# Fitting a helical minibinder to a proline-rich loop

A proline stood midway along an exposed loop, with another proline two residues away on either side. Its ring offered a small, rigid, nonpolar surface, and the loop and its neighbouring helices formed the binding site. The target was a peptidoglycan-binding domain-containing protein from Streptomycetaceae, and the binder was a four-helix miniprotein of 65 residues.

Target sequence: MRTLFTGITRKAGIAVAAAGIATGIMAGTATASTSAGWIGPGQTNNSHGVWCVQAAINASPVPTPILDEDGRYGSKTEAGIKAFQKYYHLTTNGKADGIVGPKTGNKVWDLDDNSTYCYTYVPTTY

Starting binder: MSDFERALWEQLQTPEGRELQKRKVALGAVSPGELEEKKKAALAVGEEVYDPELFALLKEVVEEI

Predicted starting complex, target first:
């Protein structure tokens, strides 16, 4: 313990501390994911987030018509989201709303293998 | 049968659509037994499930994998 104090003076401590603080803040606050625009009728529908949703649904075992992964929210994507919600019991009173908020987004992100890219654009509670 | 279920049913009537569903299920899939368990759990709590004929077809697709 005593010898390593003096050995790590400049590169690891300072650069890592700045990146670690930024990383810790991003990880601890998770503001990008918790403030990410929702996907659905009348929602933000950021094209990166829509793409992440389409990719997750296509990669899932949920029986759906195969979606175009084009980042554009349309009727086929909405239908896929609703089927996804029913399959994973992400419904309210047994009804799927077709809206990817944090509840549905948690499962989407899980199916995107916890992608750091999709974390930025898919709403989650993390 | 809903519009979602009809679209999927129609896709499964083509060789190309059936293959796409098999790959999809295989990437994230569970066994036919696990699908049946999920259906039974949903029915036990009164949750919505797929049309019985469509579900039977989906189980056949999983079995073919």
């Amino acid at each position: 313990m005593r010898t390593l104090f003096t050995g790590i003076t400049r590169k690891a401590g300072i650069a890592v501390a700045a990146a670690g603080i930024a990383t810790g803040i991003m990880a601890g606050t998770a503001t990008a994911s918790t403030s990410a625009g929702w996907i659905g009728p009348g929602q933000t529908n950021n094209s990166h987030g829509v793409w992440c949703v389409q990719a997750a649904i296509n990669a899932s075992p949920v029986p759906t018509p195969i979606l175009d992964e084009d980042g554009r929210y349309g009727s086929k994507t909405e239908a896929g989201i609703k089927a996804f919600q029913k399959y994973y019991h992400l419904t309210t009173n047994g009804k799927a709303d077709g809206i990817v908020g944090p509840k549905t987004g948690n499962k989407v992100w899980d199916l995107d293998d916890n992608s750091t890219y999709c974390y930025t654009y898919v709403p989650t509670t993390y | 049968m809903s519009d979602f279920e009809r679209a999927l049913w129609e896709q499964l009537q083509t060789p190309e659509g059936r293959e796409l569903q098999k790959r999809k299920v295989a990437l994230g899939a569970v066994s036919p037994g696990e699908l049946e368990e999920k259906k039974k759990a949903a029915l036990a709590v009164g949750e919505e499930v797929y049309d019985p004929e469509l579900f039977a077809l989906l189980k056949e697709v999983v079995e073919e994998i």

All structures and effects on binding described here were computational judgments of a modelled interface, not measurements.

In the starting model, the target's Pro63 lay against the binder's Leu8, Tyr50 and Leu58. The binder's Gln21 and Lys24 hydrogen-bonded to the target's backbone in and just before the loop, and its Glu48 formed a salt bridge with the target's Lys86. Each candidate carried one substitution in the binder and was compared with the working design, the best obtained up to that point.

## 1. L8F

The L8F candidate was predicted to show weaker binding than the working design. Leu8, in the binder's first helix, had rested against the target's Pro63, Thr64 and Pro65. With phenylalanine there, the binder could not be placed reliably. The side chain was still hydrophobic, so the likely difficulty was shape, a broad ring being harder to fit against this stiff loop. Leucine was retained.

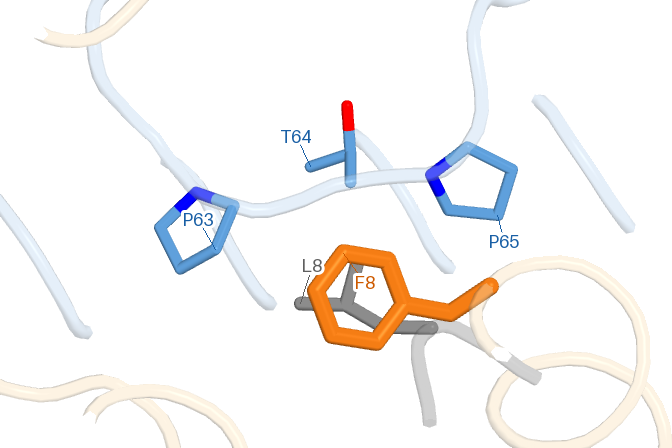
L8F beside the target's Pro63, Thr64 and Pro65, with the old side chain in gray, the new one in orange and target residues in blue. The close-ups each come from a single predicted structure, whose polar contacts are dashed; the text follows the consensus of the predictions, so the two can differ.

## 2. F4Y

For F4Y, predicted affinity stayed about level with the working design. Phe4, near the start of the first helix, had touched the target's Ala79. Tyrosine kept that contact and also reached Thr64, Pro65 and Gly80. The site apparently tolerated a hydroxyl on the ring, but the wider contact brought no clear advantage, and phenylalanine stayed.

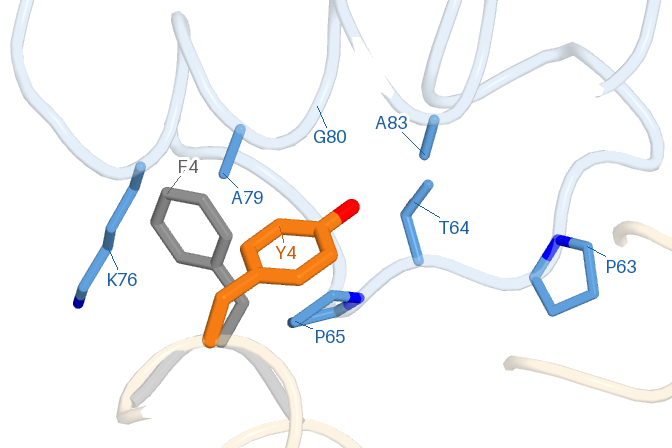
F4Y near the target's Thr64, Pro65, Ala79 and Gly80, with the old binder laid onto the new pose.

## 3. L58D

With L58D, the binder ended up binding worse in the prediction. Leu58, in its fourth helix, had helped cover the target's Pro63, and the aspartate variant had no dependable bound arrangement. A short, charged side chain is costly to remove from water and makes a poor partner for a proline ring, which may explain the decline. The substitution was dropped.

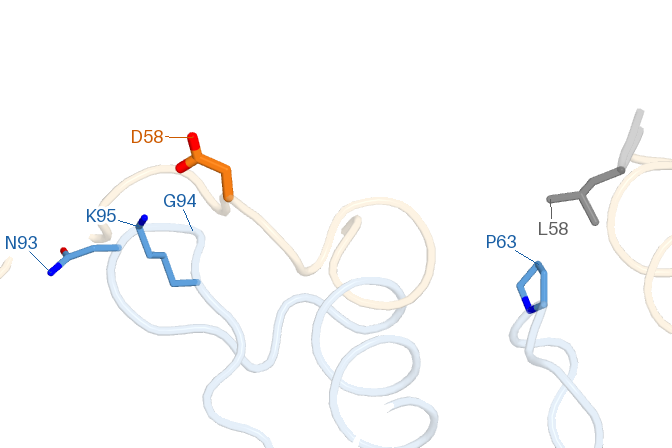
L58D near the target's Pro63, with the variant laid onto the earlier design's pose.

## 4. L8R

The L8R candidate's computed affinity sank below that of the working design. Where Leu8 had met the target's loop from Pro63 to Pro65, arginine left the binder's position uncertain. Its charge would have found little compensation on those rings. Phenylalanine and arginine differ in chemistry but are both larger than leucine, suggesting limited room here. The starting binder remained the working design.

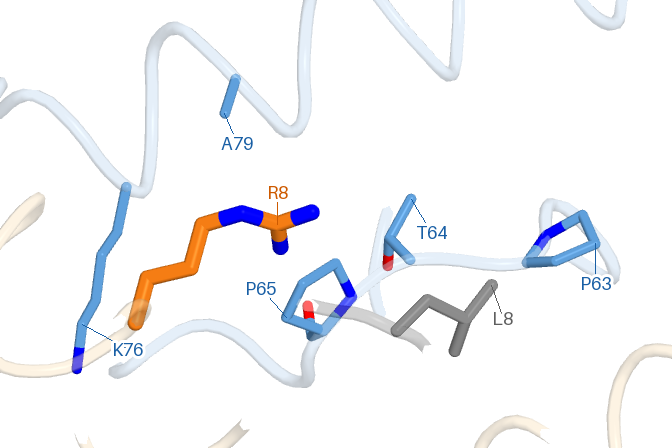
L8R beside the target's Pro63, Thr64 and Pro65, with the variant laid onto the earlier design's pose.

## 5. Y50N

The Y50N candidate was expected to show much stronger binding than the working design. Tyr50, in a binder loop, had leaned on the target's Pro63 and hydrogen-bonded to its backbone. Asparagine made no lasting contact with the target, and the binder shifted. Its Ala42 now met Pro63, Ala41 met the target's Tyr87, and Leu27 met the target's Ser60. Meanwhile the binder's Leu8 left Thr64, and its Lys38 largely withdrew from Tyr87.

The bulky tyrosine may have propped the binder away from a better fit, so that even a hydrogen bond was worth giving up. Y50N became the working design.

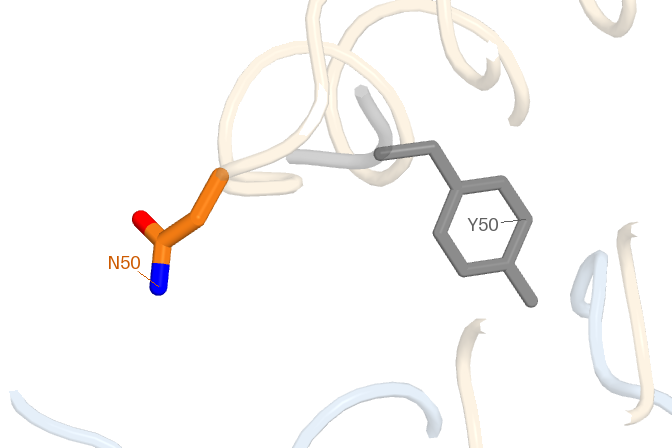
Y50N, with the old binder laid onto the new pose and no target residue near enough to be drawn.

## 6. K38Y

For K38Y, predicted affinity fell sharply relative to the new working design. Lys38, in the third helix, had only grazed the target's Pro61 and Tyr87, and tyrosine merely brushed Tyr87. Elsewhere, the binder's Lys24 gained contact with the target's Pro61 but lost Ile66, its Gln11 lost a hydrogen bond to the Ile66 backbone, and its Val45 parted from Lys86. The ring seemed to disturb the wider interface while adding little locally. Lysine was kept.

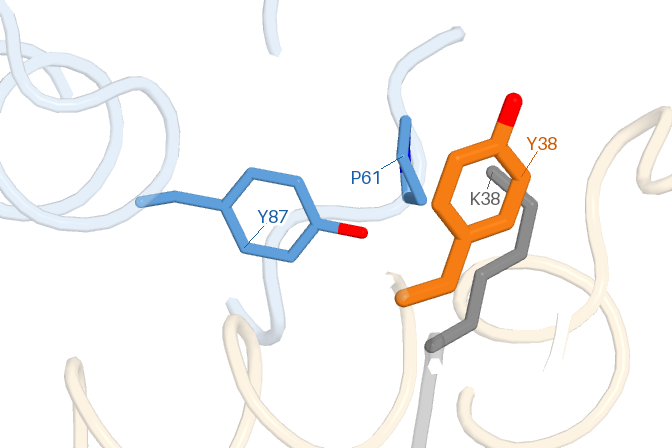
K38Y beside the target's Pro61 and Tyr87.

## 7. V45S

As for V45S, the modelled binder ended up binding far worse. Val45, in the third helix, had nestled among the target's Pro63, Ala83, Lys86 and Tyr87, bridging the loop and the adjoining helix. Serine yielded no trustworthy model of the complex. Being smaller and polar, it presumably left this largely nonpolar hollow unfilled. Valine remained.

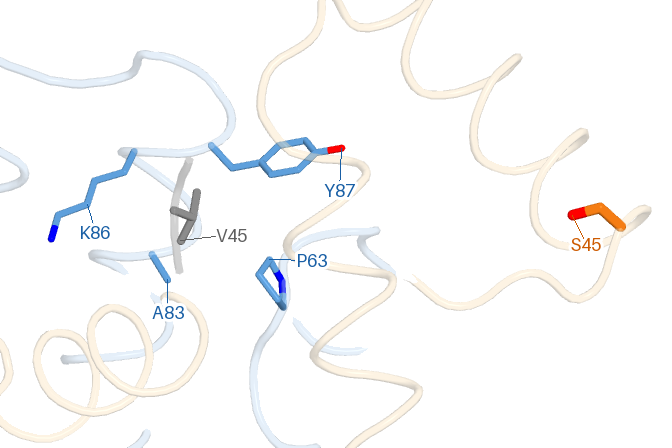
V45S among the target's Pro63, Ala83, Lys86 and Tyr87, with the variant laid onto the earlier design's pose.

## 8. A7V

The A7V candidate's predicted affinity dropped well below that of the working design. Ala7, in the first helix, had touched the target's Pro65, and valine did the same. The binder's Gln11 and Lys24 picked up contacts with Pro65 and Pro61, respectively, but Gln11 lost its hydrogen bond to the target's Ile66 backbone. Valine's branched side chain may have crowded a close approach, and it also suits a helix less well than alanine. It was not adopted.

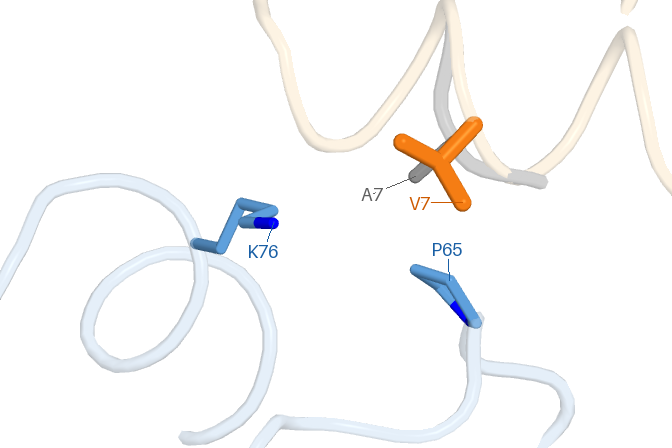
A7V near the target's Pro65 and Lys76.

## 9. L20R

The L20R candidate was predicted to bind more strongly than the working design. Leu20, in the second helix, had lain against the target's Ile66. Arginine preserved that contact, while the binder's Gln11 gained side-chain packing with Pro65 and Ile66. Arginine's hydrocarbon stem can cover a nonpolar neighbour while its charged tip stays in water. No new salt bridge appeared, so the benefit may have come from the closer seating of Gln11. L20R was carried forward alongside Y50N.

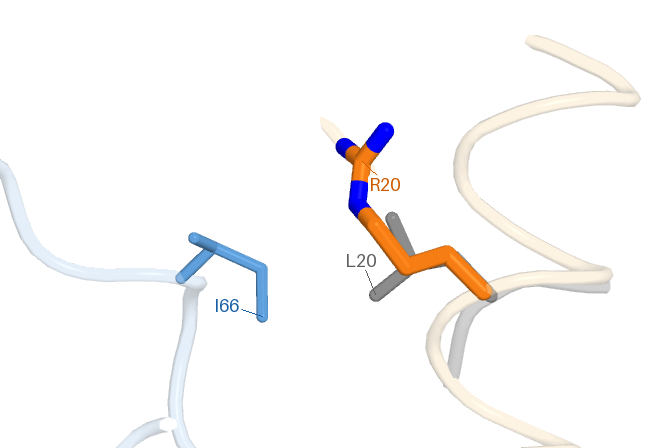
L20R beside the target's Ile66.

## 10. A42F

For A42F, computed affinity fell steeply against the updated working design. Ala42, in the third helix, had sat against the target's Pro63. Phenylalanine touched both Pro63 and Val62, but the binder's Lys24 lost its hydrogen bonds to the backbone of the target's Ile57 and Ser60, along with its contact with Asn58. The large ring probably acted as a wedge, buying local contact at the expense of a polar anchor. Alanine was retained.

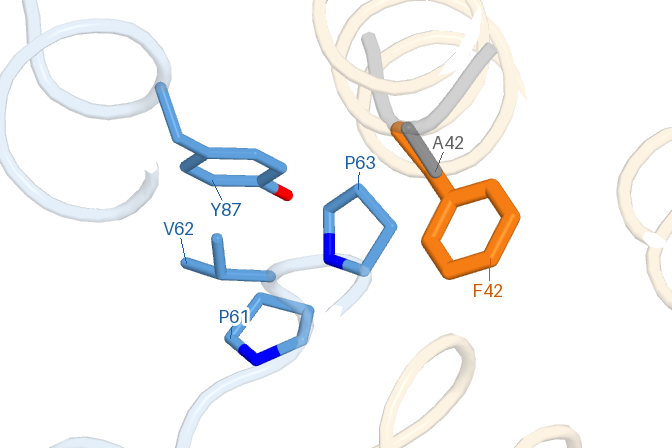
A42F beside the target's Pro61, Val62, Pro63 and Tyr87.

## 11. F4L

With F4L, the binder ended up with far poorer predicted binding. In the working design, Phe4 now spanned the target's Thr64 and Pro65 in the loop and Lys76, Ala79 and Gly80 in the helix. Leucine kept most of these contacts but lost Thr64, and the binder's Gln11 no longer nestled against Ile66. Given the earlier tolerance of tyrosine, the reach and flatness of an aromatic ring seemed to matter more than hydrophobicity alone. Phenylalanine stayed.

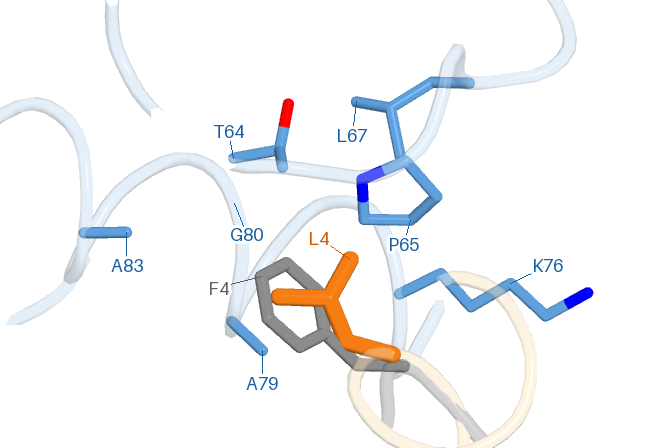
F4L among the target's Thr64, Pro65, Lys76, Ala79 and Gly80.

## 12. A42Q

The A42Q candidate's expected affinity sank far below that of the working design. Alanine's methyl group had fitted against the target's Pro63, whereas glutamine left no credible docking arrangement. Both a flexible polar side chain and an aromatic one had now fared badly here, pointing to size as the shared problem. The working design was unchanged.

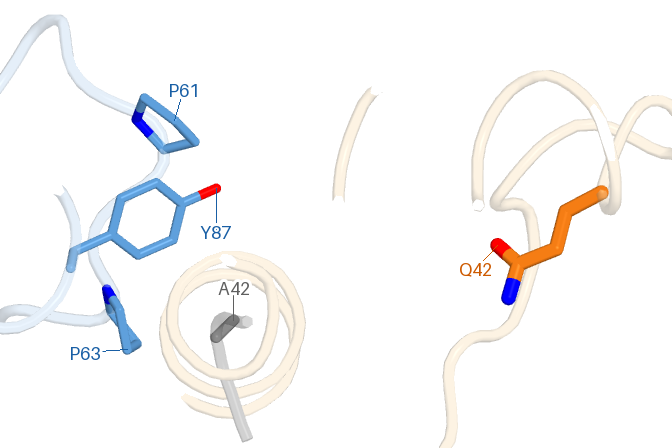
A42Q near the target's Pro61, Pro63 and Tyr87, with the variant laid onto the earlier design's pose.

## 13. A41W

The A41W candidate was predicted to show much weaker binding than the working design. Ala41, in the third helix, had touched the target's Tyr87. Tryptophan touched the same residue, and nothing changed elsewhere, so the contacts did not account for the loss. Aromatic rings can pair favorably, but this large one may have fitted awkwardly where a methyl group sufficed. Alanine was kept.

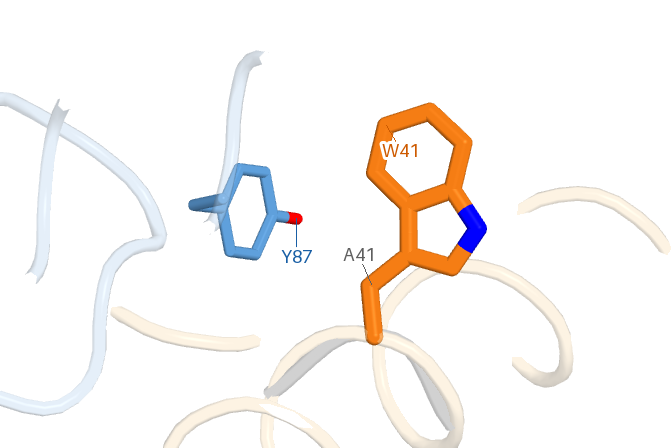
A41W beside the target's Tyr87.

## 14. K38R

For K38R, modelled affinity fell a long way relative to the working design. Lysine had just skimmed the target's Pro61 and Tyr87. Arginine kept the positive charge and settled more firmly against Pro61, but the binder's Leu27 lost contact with the target's Ala59 and Ser60. As with tyrosine, a bulkier end group at this edge appeared to unsettle contacts elsewhere. Lysine remained.

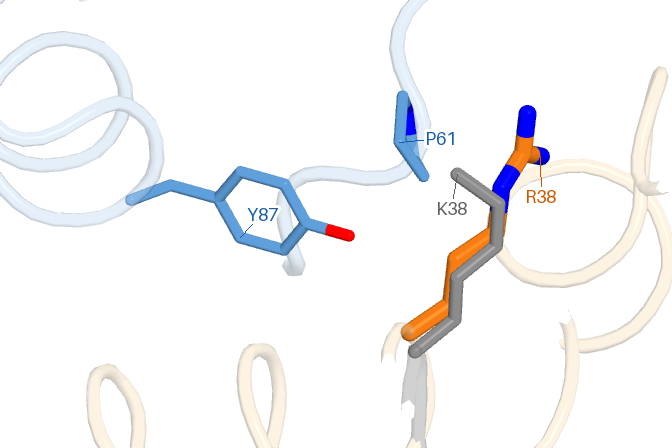
K38R beside the target's Pro61 and Tyr87.

## 15. F4I

As for F4I, the binder ended up binding much worse in the model. Isoleucine retained phenylalanine's contacts with the target's Pro65, Lys76 and Ala79 but missed Thr64 and Gly80, and the binder's Asp3 parted from Lys76. Like leucine, it apparently could not span the surface between loop and helix as a ring did. The substitution was set aside.

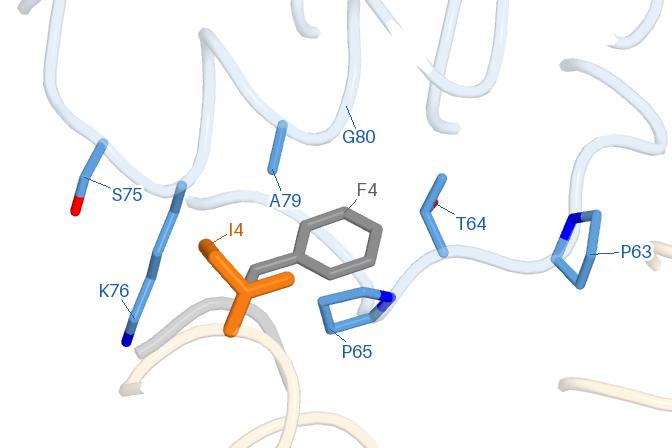
F4I among the target's Thr64, Pro65, Lys76, Ala79 and Gly80.

## 16. A7V

A7V, this time on the design containing Arg20, again sank far below the working design in predicted affinity. Valine maintained alanine's contact with the target's Pro65, but the binder's Gln11 lost its packing against Ile66. In both backgrounds, enlarging position 7 disturbed how Gln11, one helical turn away, met that residue. Alanine was retained.

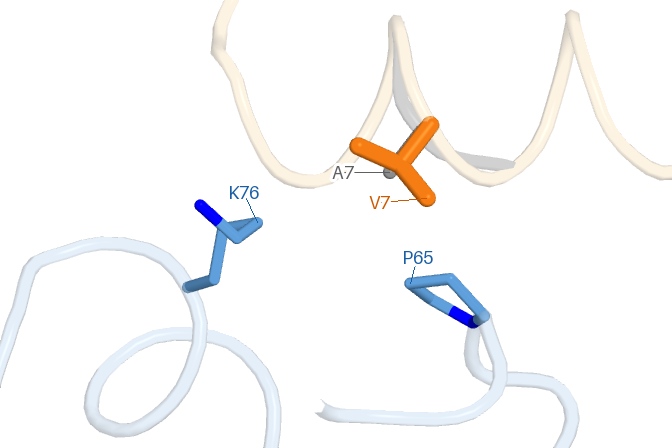
A7V near the target's Pro65 and Lys76.

## What the target asked of a binder

The best design overall combined Y50N and L20R. Its interface was modelled with confidence, and it was predicted to bind far better than the starting binder.

Final binder: MSDFERALWEQLQTPEGRERQKRKVALGAVSPGELEEKKKAALAVGEEVNDPELFALLKEVVEEI

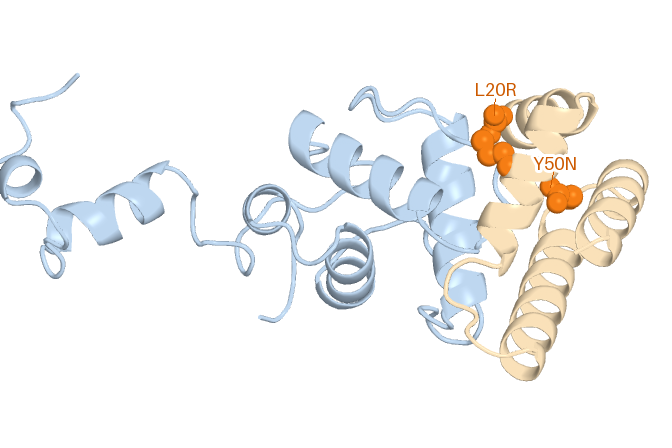
The whole final complex, with the target in pale blue, the binder in pale orange and the side chains that differ from the start as orange spheres.

The predictions favored a close, nonpolar fit around the target's prolines. On the binder, this meant alanine at 42, valine at 45 and leucine at 58 against Pro63, with alanine at 7 and leucine at 8 against Pro65. Position 4 called for an aromatic ring between the target's loop and helix, and position 41 for a small side chain against Tyr87.

Polar residues completed the modelled interface. The binder's Gln11, Gln21 and Lys24 hydrogen-bonded to the target's backbone, and its Glu48 paired with Lys86, although none of these was itself substituted. Arginine was preferred to leucine at 20, beside the target's Ile66, and asparagine, clear of the target, was preferred to tyrosine at 50.

The predictions argued against enlarging binder positions 7, 8, 38, 41 or 42, placing small polar or charged residues at 45 or 58, and exchanging the ring at 4 for an aliphatic side chain. They favored preserving the fit of the whole interface over adding contact at any one position.